Engineer: The target is the cytotoxic translational repressor of a toxin-antitoxin stability system, possibly just one domain of it.

Target sequence: MNEVVYTRKAAKQLRRIQPVDSKAIRNECNKLTGMPNCSNVKALTNHEYQYRLRVGNFRVFFNFDGAICIVTIEEVKKRDERTY

Starting nanobody, numbered sequentially along the chain: QVQLVESGGGLVQAGDSLRVSCAGSGFPLSFKMLGWFRQAPGKEREFVASIIGRGRINYADSVRGRFTISRDNAESMMYLQMNSLKPEDTAVYYCAASHSIFYDYGDEEFYGYWGQGTQVTVSS

Modelled complex:
Amino acid sequence: MNEVVYTRKAAKQLRRIQPVDSKAIRNECNKLTGMPNCSNVKALTNHEYQYRLRVGNFRVFFNFDGAICIVTIEEVKKRDERTY
Amino acid sequence: QVQLVESGGGLVQAGDSLRVSCAGSGFPLSFKMLGWFRQAPGKEREFVASIIGRGRINYADSVRGRFTISRDNAESMMYLQMNSLKPEDTAVYYCAASHSIFYDYGDEEFYGYWGQGTQVTVSS
Repeated sequence: MNEVVYTRKAAKQLRRIQPVDSKAIRNECNKLTGMPNCSNVKALTNHEYQYRLRVGNFRVFFNFDGAICIVTIEEVKKRDERTY
Repeated sequence: QVQLVESGGGLVQAGDSLRVSCAGSGFPLSFKMLGWFRQAPGKEREFVASIIGRGRINYADSVRGRFTISRDNAESMMYLQMNSLKPEDTAVYYCAASHSIFYDYGDEEFYGYWGQGTQVTVSS
């Protein structure tokens, strides 16, 4: 079972998000303890982060190191309007 | 409602040992990051020790080797055993907790739950 750890950057981004959405995002991030067997996760190509988790209008970018069983939440951003 | 309560502070002499305790509802089972901080008179609150995730422990350099952080899930308690106490350890000691793990475990801003503190005074 993986540990889910937030970077300083991701933590600050979450603090600027409305409390209801921030709580929903953190609840969904807790499910990443189940990586690599997780829903709403997409592997990214040509990107600085390995994976993206979808939570409503938000996207959570994270890296997963299966050798040490750590999921690192790197950024939390609103969805790009062009990807709706 | 989560409330953290410290106990066990007091007046001791340099070289003595003292154990402070932290209790709270849902503690420690619901928290993934647990910490002790302290604030000496006229100084900013500083990190002392943490237990994170599956049990990773960290100490501030100033207390490493003298202080031991631990938890007891059966009693829902966290402890800080302070040995070889020095006058410079005089401070109000606070327990702190977070439901999430943050990389900056020594930064108080990432702990959402705090006790009221317990005074530890070390005389020479």

Analyst: Every structure and effect on binding here comes from computation, not experiment.

Engineer: Does Phe102→Tyr, in the binder's CDR3, leave predicted affinity intact?

Analyst: Predicted affinity actually increases. The ring still rests against the target's Tyr6 and Ala11, and a hydrogen bond to its Arg26 appears, plausibly thanks to the added hydroxyl. The binder's Tyr103 loses contact with target Val5, but this variant becomes the template, the best design so far.

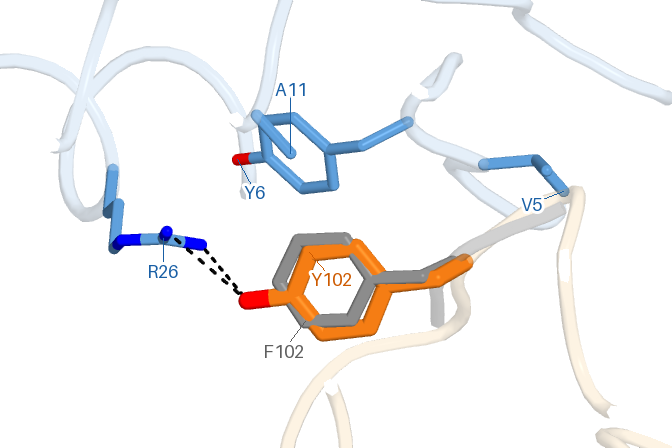
Phe102→Tyr, with the old side chain gray, the new one orange, and target Val5, Tyr6, Ala11 and Arg26 blue. These views use one predicted model apiece and draw its polar contacts as dashes; the text counts only contacts that most of the models share.

Engineer: Would Ile101→Tyr, next door, bind better or worse than the template?

Analyst: Far worse, by prediction. Isoleucine packs against target Glu3 and Val5, while its backbone hydrogen-bonds to that of Tyr6 on the same target strand. With tyrosine, no reliable binding arrangement emerges. The ring may be too bulky, so isoleucine stays.

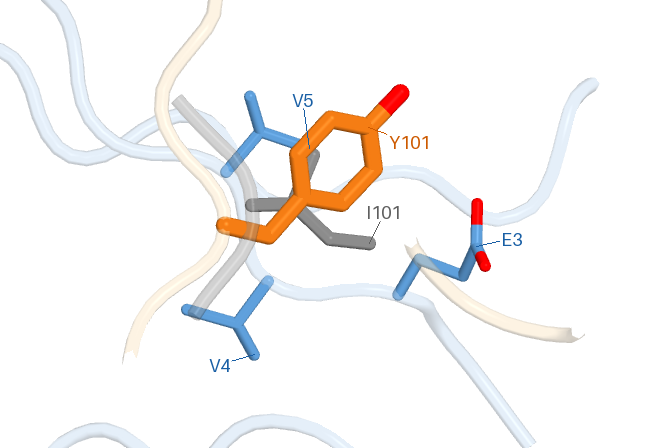
Ile101→Tyr beside target Glu3, Val4 and Val5.

Engineer: Is Tyr103→Arg, also in CDR3, an upgrade?

Analyst: Yes, a large predicted upgrade. Tyrosine offers only a backbone hydrogen bond to target Tyr6. Arginine keeps it, lies against the target's Thr7 and forms a salt bridge with its Glu74. A flexible, positive side chain seems to suit this acidic neighbour. Arg103 joins the template.

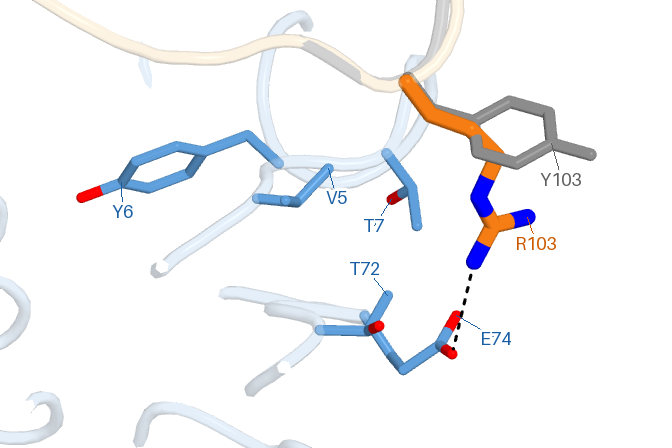
Tyr103→Arg with target Tyr6, Thr7 and Glu74.

Engineer: Does affinity survive Phe110→Trp in CDR3?

Analyst: Predicted affinity drops. Phenylalanine sits against Arg8 and Ala11 on a target helix. Tryptophan extends that contact to Lys12 and Arg15, and the binder's Glu109 now packs on Arg15 too. The added contacts don't explain the decline, and Phe110 remains.

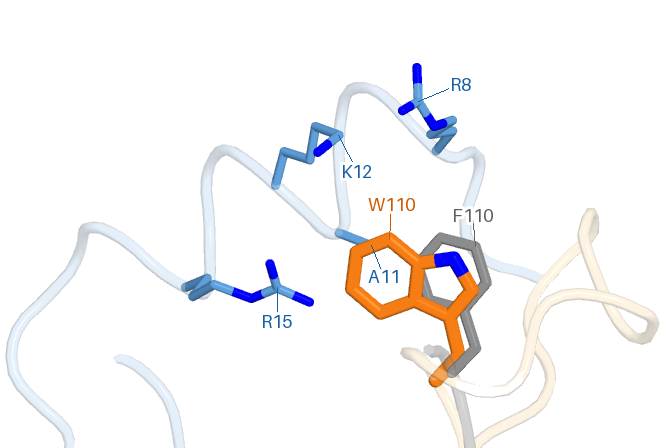
Phe110→Trp with target Arg8, Ala11, Lys12 and Arg15.

Engineer: Would Arg56→Lys, in CDR2, bind better or worse?

Analyst: Worse than the template, as modelled. Arginine forms a salt bridge with target Glu3, whereas lysine makes no lasting contact. Charge alone seems insufficient, and arginine's longer reach and broader tip may matter. Arg56 stays.

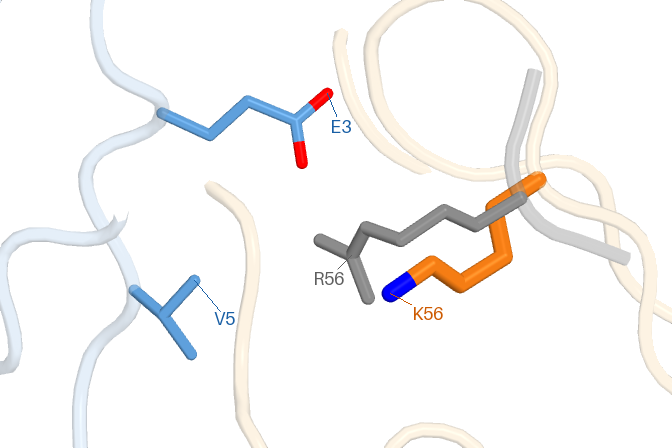
Arg56→Lys near target Glu3 and Val5.

Engineer: Is Ile101→Leu an upgrade?

Analyst: No, it's a predicted downgrade. Leucine keeps the backbone bond to target Tyr6 and the packing on Val5, but loses Glu3. Since the two side chains are isomers, shape probably matters here. The template keeps isoleucine.

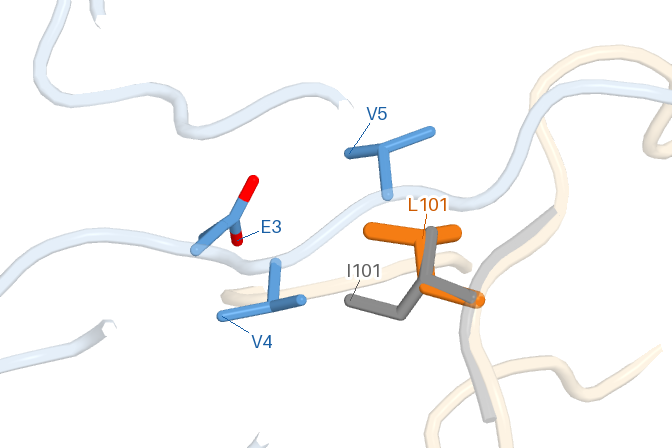
Ile101→Leu beside target Glu3, Val4 and Val5.

Engineer: Does Arg103→Lys leave affinity intact?

Analyst: Yes, predicted affinity is about the same. Lysine retains the backbone bond to target Tyr6, but neither the Thr7 packing nor the Glu74 salt bridge. Those contacts therefore seem dispensable, and the earlier gain may come from general positive charge or from removing tyrosine. Arginine stays in the template.

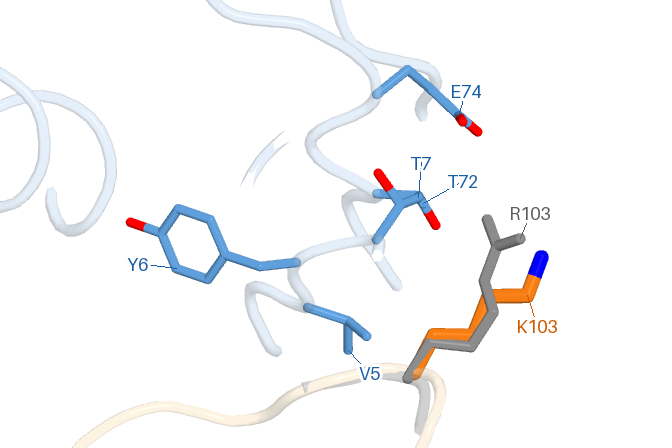
Arg103→Lys with target Tyr6, Thr7 and Glu74.

Engineer: With Arg103 now in place, would Ile101→Tyr bind better or worse?

Analyst: Far worse again, by prediction. This time there is a modelled complex, in which tyrosine keeps target Val5 and the Tyr6 backbone bond but loses Glu3. The binder's Asp104 gains packing on target Arg8. Leucine loses the same contact at less cost, so bulk may add to the penalty. Ile101 remains.

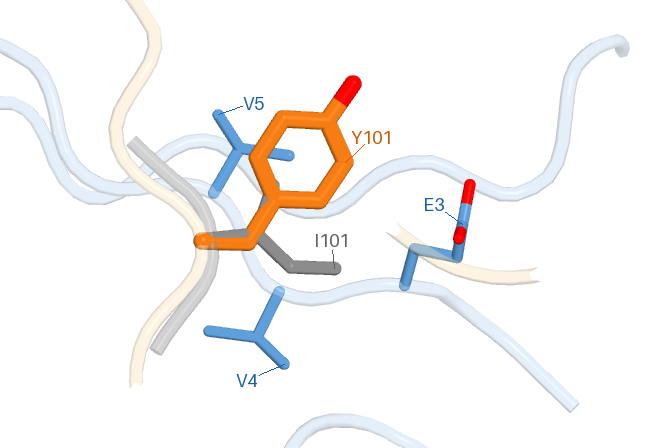
Ile101→Tyr with target Glu3, Val4 and Val5.

Engineer: Is Glu109→Phe, in CDR3, an upgrade?

Analyst: No, it's a large predicted downgrade. Glutamate forms salt bridges with target Arg8 and Arg15. Phenylalanine leans on Arg15 and hydrogen-bonds to it through the backbone, but cannot pair with either charge. This basic patch apparently prefers an acid, so Glu109 stays.

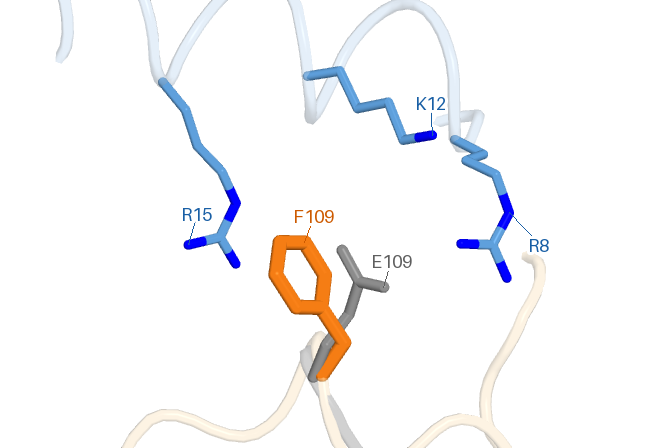
Glu109→Phe facing target Arg8, Lys12 and Arg15.

Engineer: Does affinity hold with Arg54→Leu in CDR2, plus Ser100→Phe and Asp107→Trp in CDR3?

Analyst: No, predicted affinity falls sharply. In the template, Arg54 hydrogen-bonds to the target's Met1 backbone and, through its own backbone, to Glu3. Ser100 touches target Tyr6, and Asp107 pairs with target Arg8. With all three made hydrophobic, the binder finds no dependable placement. No single edit can be blamed, and none is kept.

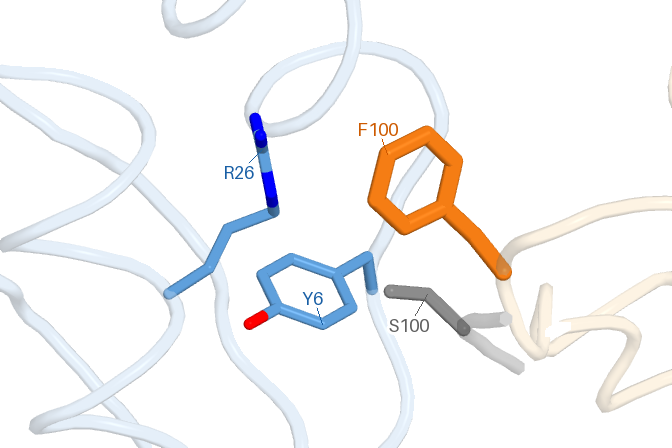
Ser100→Phe near target Tyr6 and Arg26.

Engineer: Would Ile101→Val bind better or worse?

Analyst: It is expected to bind worse. Valine branches like isoleucine but is a carbon shorter. It retains target Val5 and the Tyr6 backbone bond while losing Glu3, and the binder's Arg54 also loses its backbone bond to Glu3. Length seems to count alongside shape, so isoleucine stays.

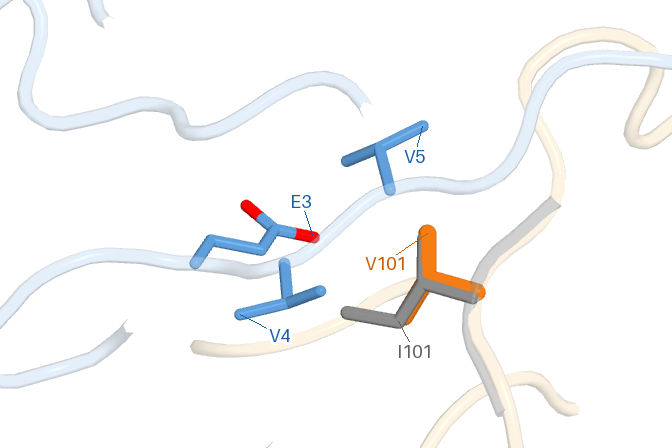
Ile101→Val beside target Glu3, Val4 and Val5.

Engineer: Is Pro28→Ala in CDR1, together with Ser100→Asp and Gly106→Tyr in CDR3, an upgrade?

Analyst: Yes, it's a predicted upgrade. Asp100 keeps serine's contact with target Tyr6 and adds a salt bridge to Arg26, on a target helix. Positions 28 and 106 have no persistent target contact before or after. The bridge is a plausible cause, but the other edits could influence loop shape, and none is tested alone. All three enter the template.

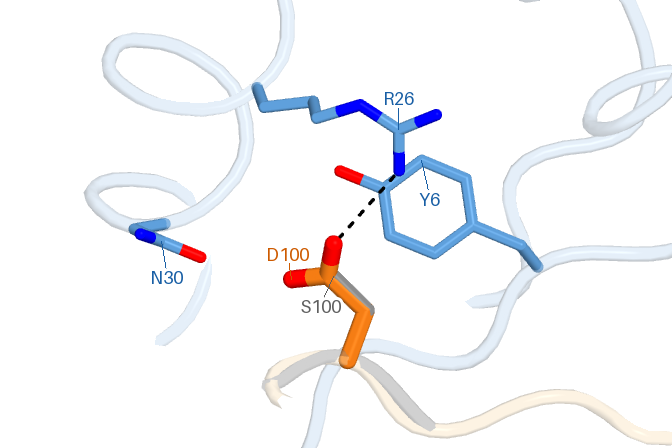
Ser100→Asp with target Tyr6, Arg26 and Asn30.

Engineer: Does Tyr102→Gln preserve affinity?

Analyst: No, predicted affinity drops steeply. In this template, tyrosine packs against target Tyr6 and Ala11, though its Arg26 hydrogen bond no longer appears. Glutamine yields no trustworthy complex. Since phenylalanine makes the same packing contacts, the aromatic ring is probably what this spot needs. Tyr102 stays.

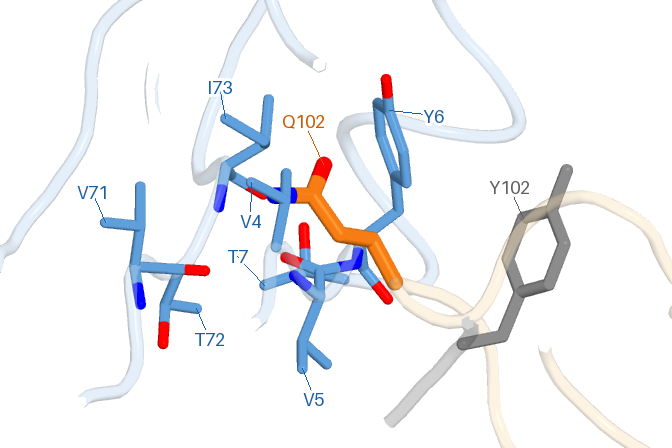
Tyr102→Gln, laid onto the earlier design's pose, near target Val5, Tyr6, Thr7 and Ile73.

Engineer: Would Arg103→Pro bind better or worse?

Analyst: Far worse, by prediction. Arginine contacts target Tyr6, Thr7 and Glu74, while the proline variant cannot be placed with confidence. Tyrosine, arginine and lysine all make the backbone bond to Tyr6. Proline lacks an amide hydrogen and constrains the chain, so it may break that pairing. Arg103 remains.

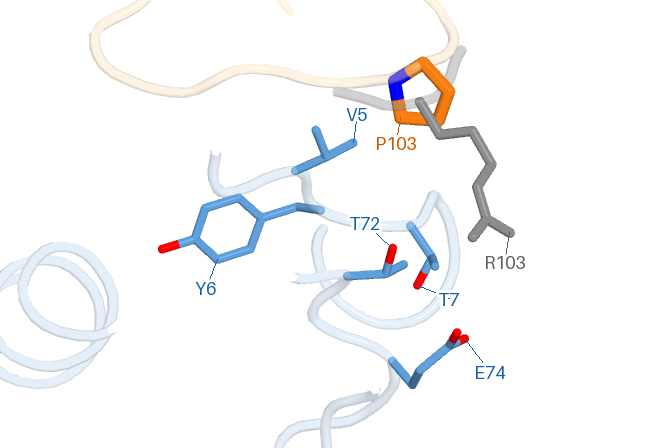
Arg103→Pro with target Tyr6, Thr7 and Glu74.

Engineer: Is Asp104→Ser, in CDR3, an upgrade?

Analyst: No, it's a large predicted downgrade. Aspartate both packs against target Arg8 and forms a salt bridge with it, whereas neutral serine only grazes it. The binder's Phe110 picks up contact with target Arg15, which apparently cannot replace the charge pair. Asp104 stays.

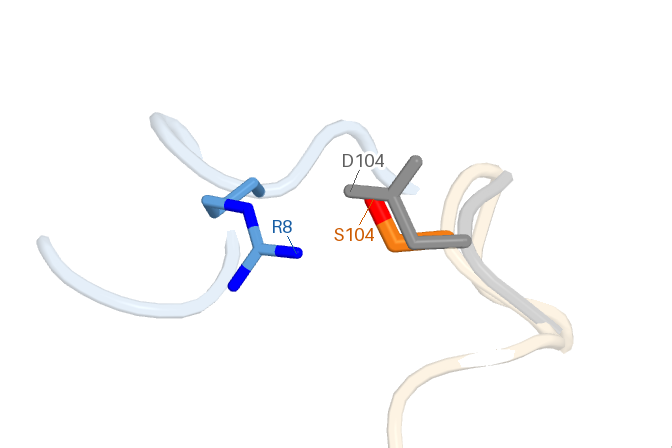
Asp104→Ser beside target Arg8.

Engineer: Do Arg56→Lys, Asp100→Asn and Ile101→Asp together leave affinity intact?

Analyst: No, predicted affinity falls heavily, and no credible complex emerges. The edits replace the salt-bridge partners of target Glu3 and Arg26, and put an acid where isoleucine packs on Glu3 and Val5, which could cause repulsion. Arg56→Lys is already unfavorable alone, but the shares here cannot be separated. None is kept.

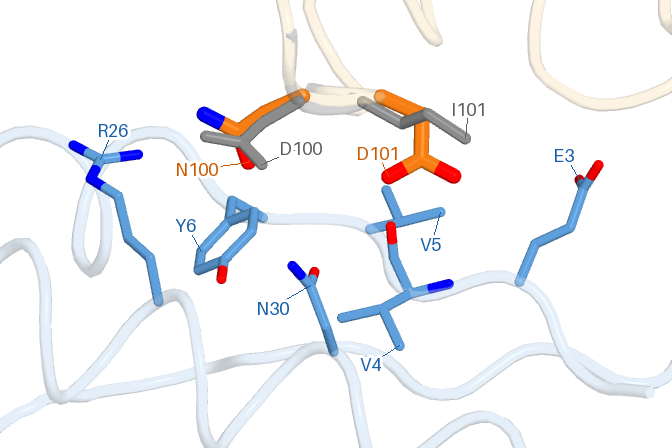
Asp100→Asn and Ile101→Asp, laid onto the earlier design's pose, with target Glu3, Val5, Tyr6 and Arg26.

Engineer: Which design comes out best overall?

Analyst: The template carrying Pro28→Ala, Ser100→Asp, Phe102→Tyr, Tyr103→Arg and Gly106→Tyr. It is predicted to bind far better than the start, with a confidently modelled interface.

Its sequence: QVQLVESGGGLVQAGDSLRVSCAGSGFALSFKMLGWFRQAPGKEREFVASIIGRGRINYADSVRGRFTISRDNAESMMYLQMNSLKPEDTAVYYCAASHDIYRDYYDEEFYGYWGQGTQVTVSS

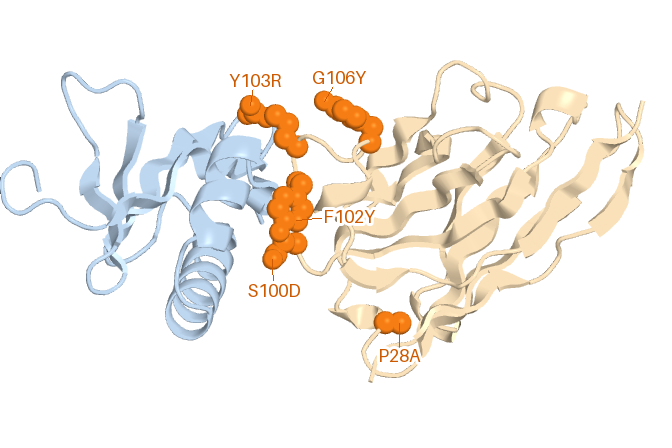
The whole final complex, with the target pale blue, the binder pale orange and side chains that differ from the start as orange spheres.

Engineer: What does this target want from a binder?

Analyst: The predictions favor a CDR3 whose backbone pairs with target Tyr6 through positions 101 and 103. They favor isoleucine at 101, against target Glu3 and Val5, and an aromatic ring at 102, preferably tyrosine, against Tyr6 and Ala11. Either arginine or lysine suits 103.

Around that core, they favor complementary charges. The binder's Asp104 and Glu109 engage target Arg8, with Glu109 also reaching Arg15, and its Arg56 meets target Glu3. Binder Asp100 opposite Arg26, Asp107 opposite Arg8 and Arg54 beside Glu3 fit the pattern, though their individual value is unresolved.

The predictions disfavor tyrosine, leucine or valine at 101, glutamine at 102, proline at 103, lysine at 56, and giving up the acids at 104 or 109. At 110, phenylalanine is favored over tryptophan, even though the larger ring touches more of the target.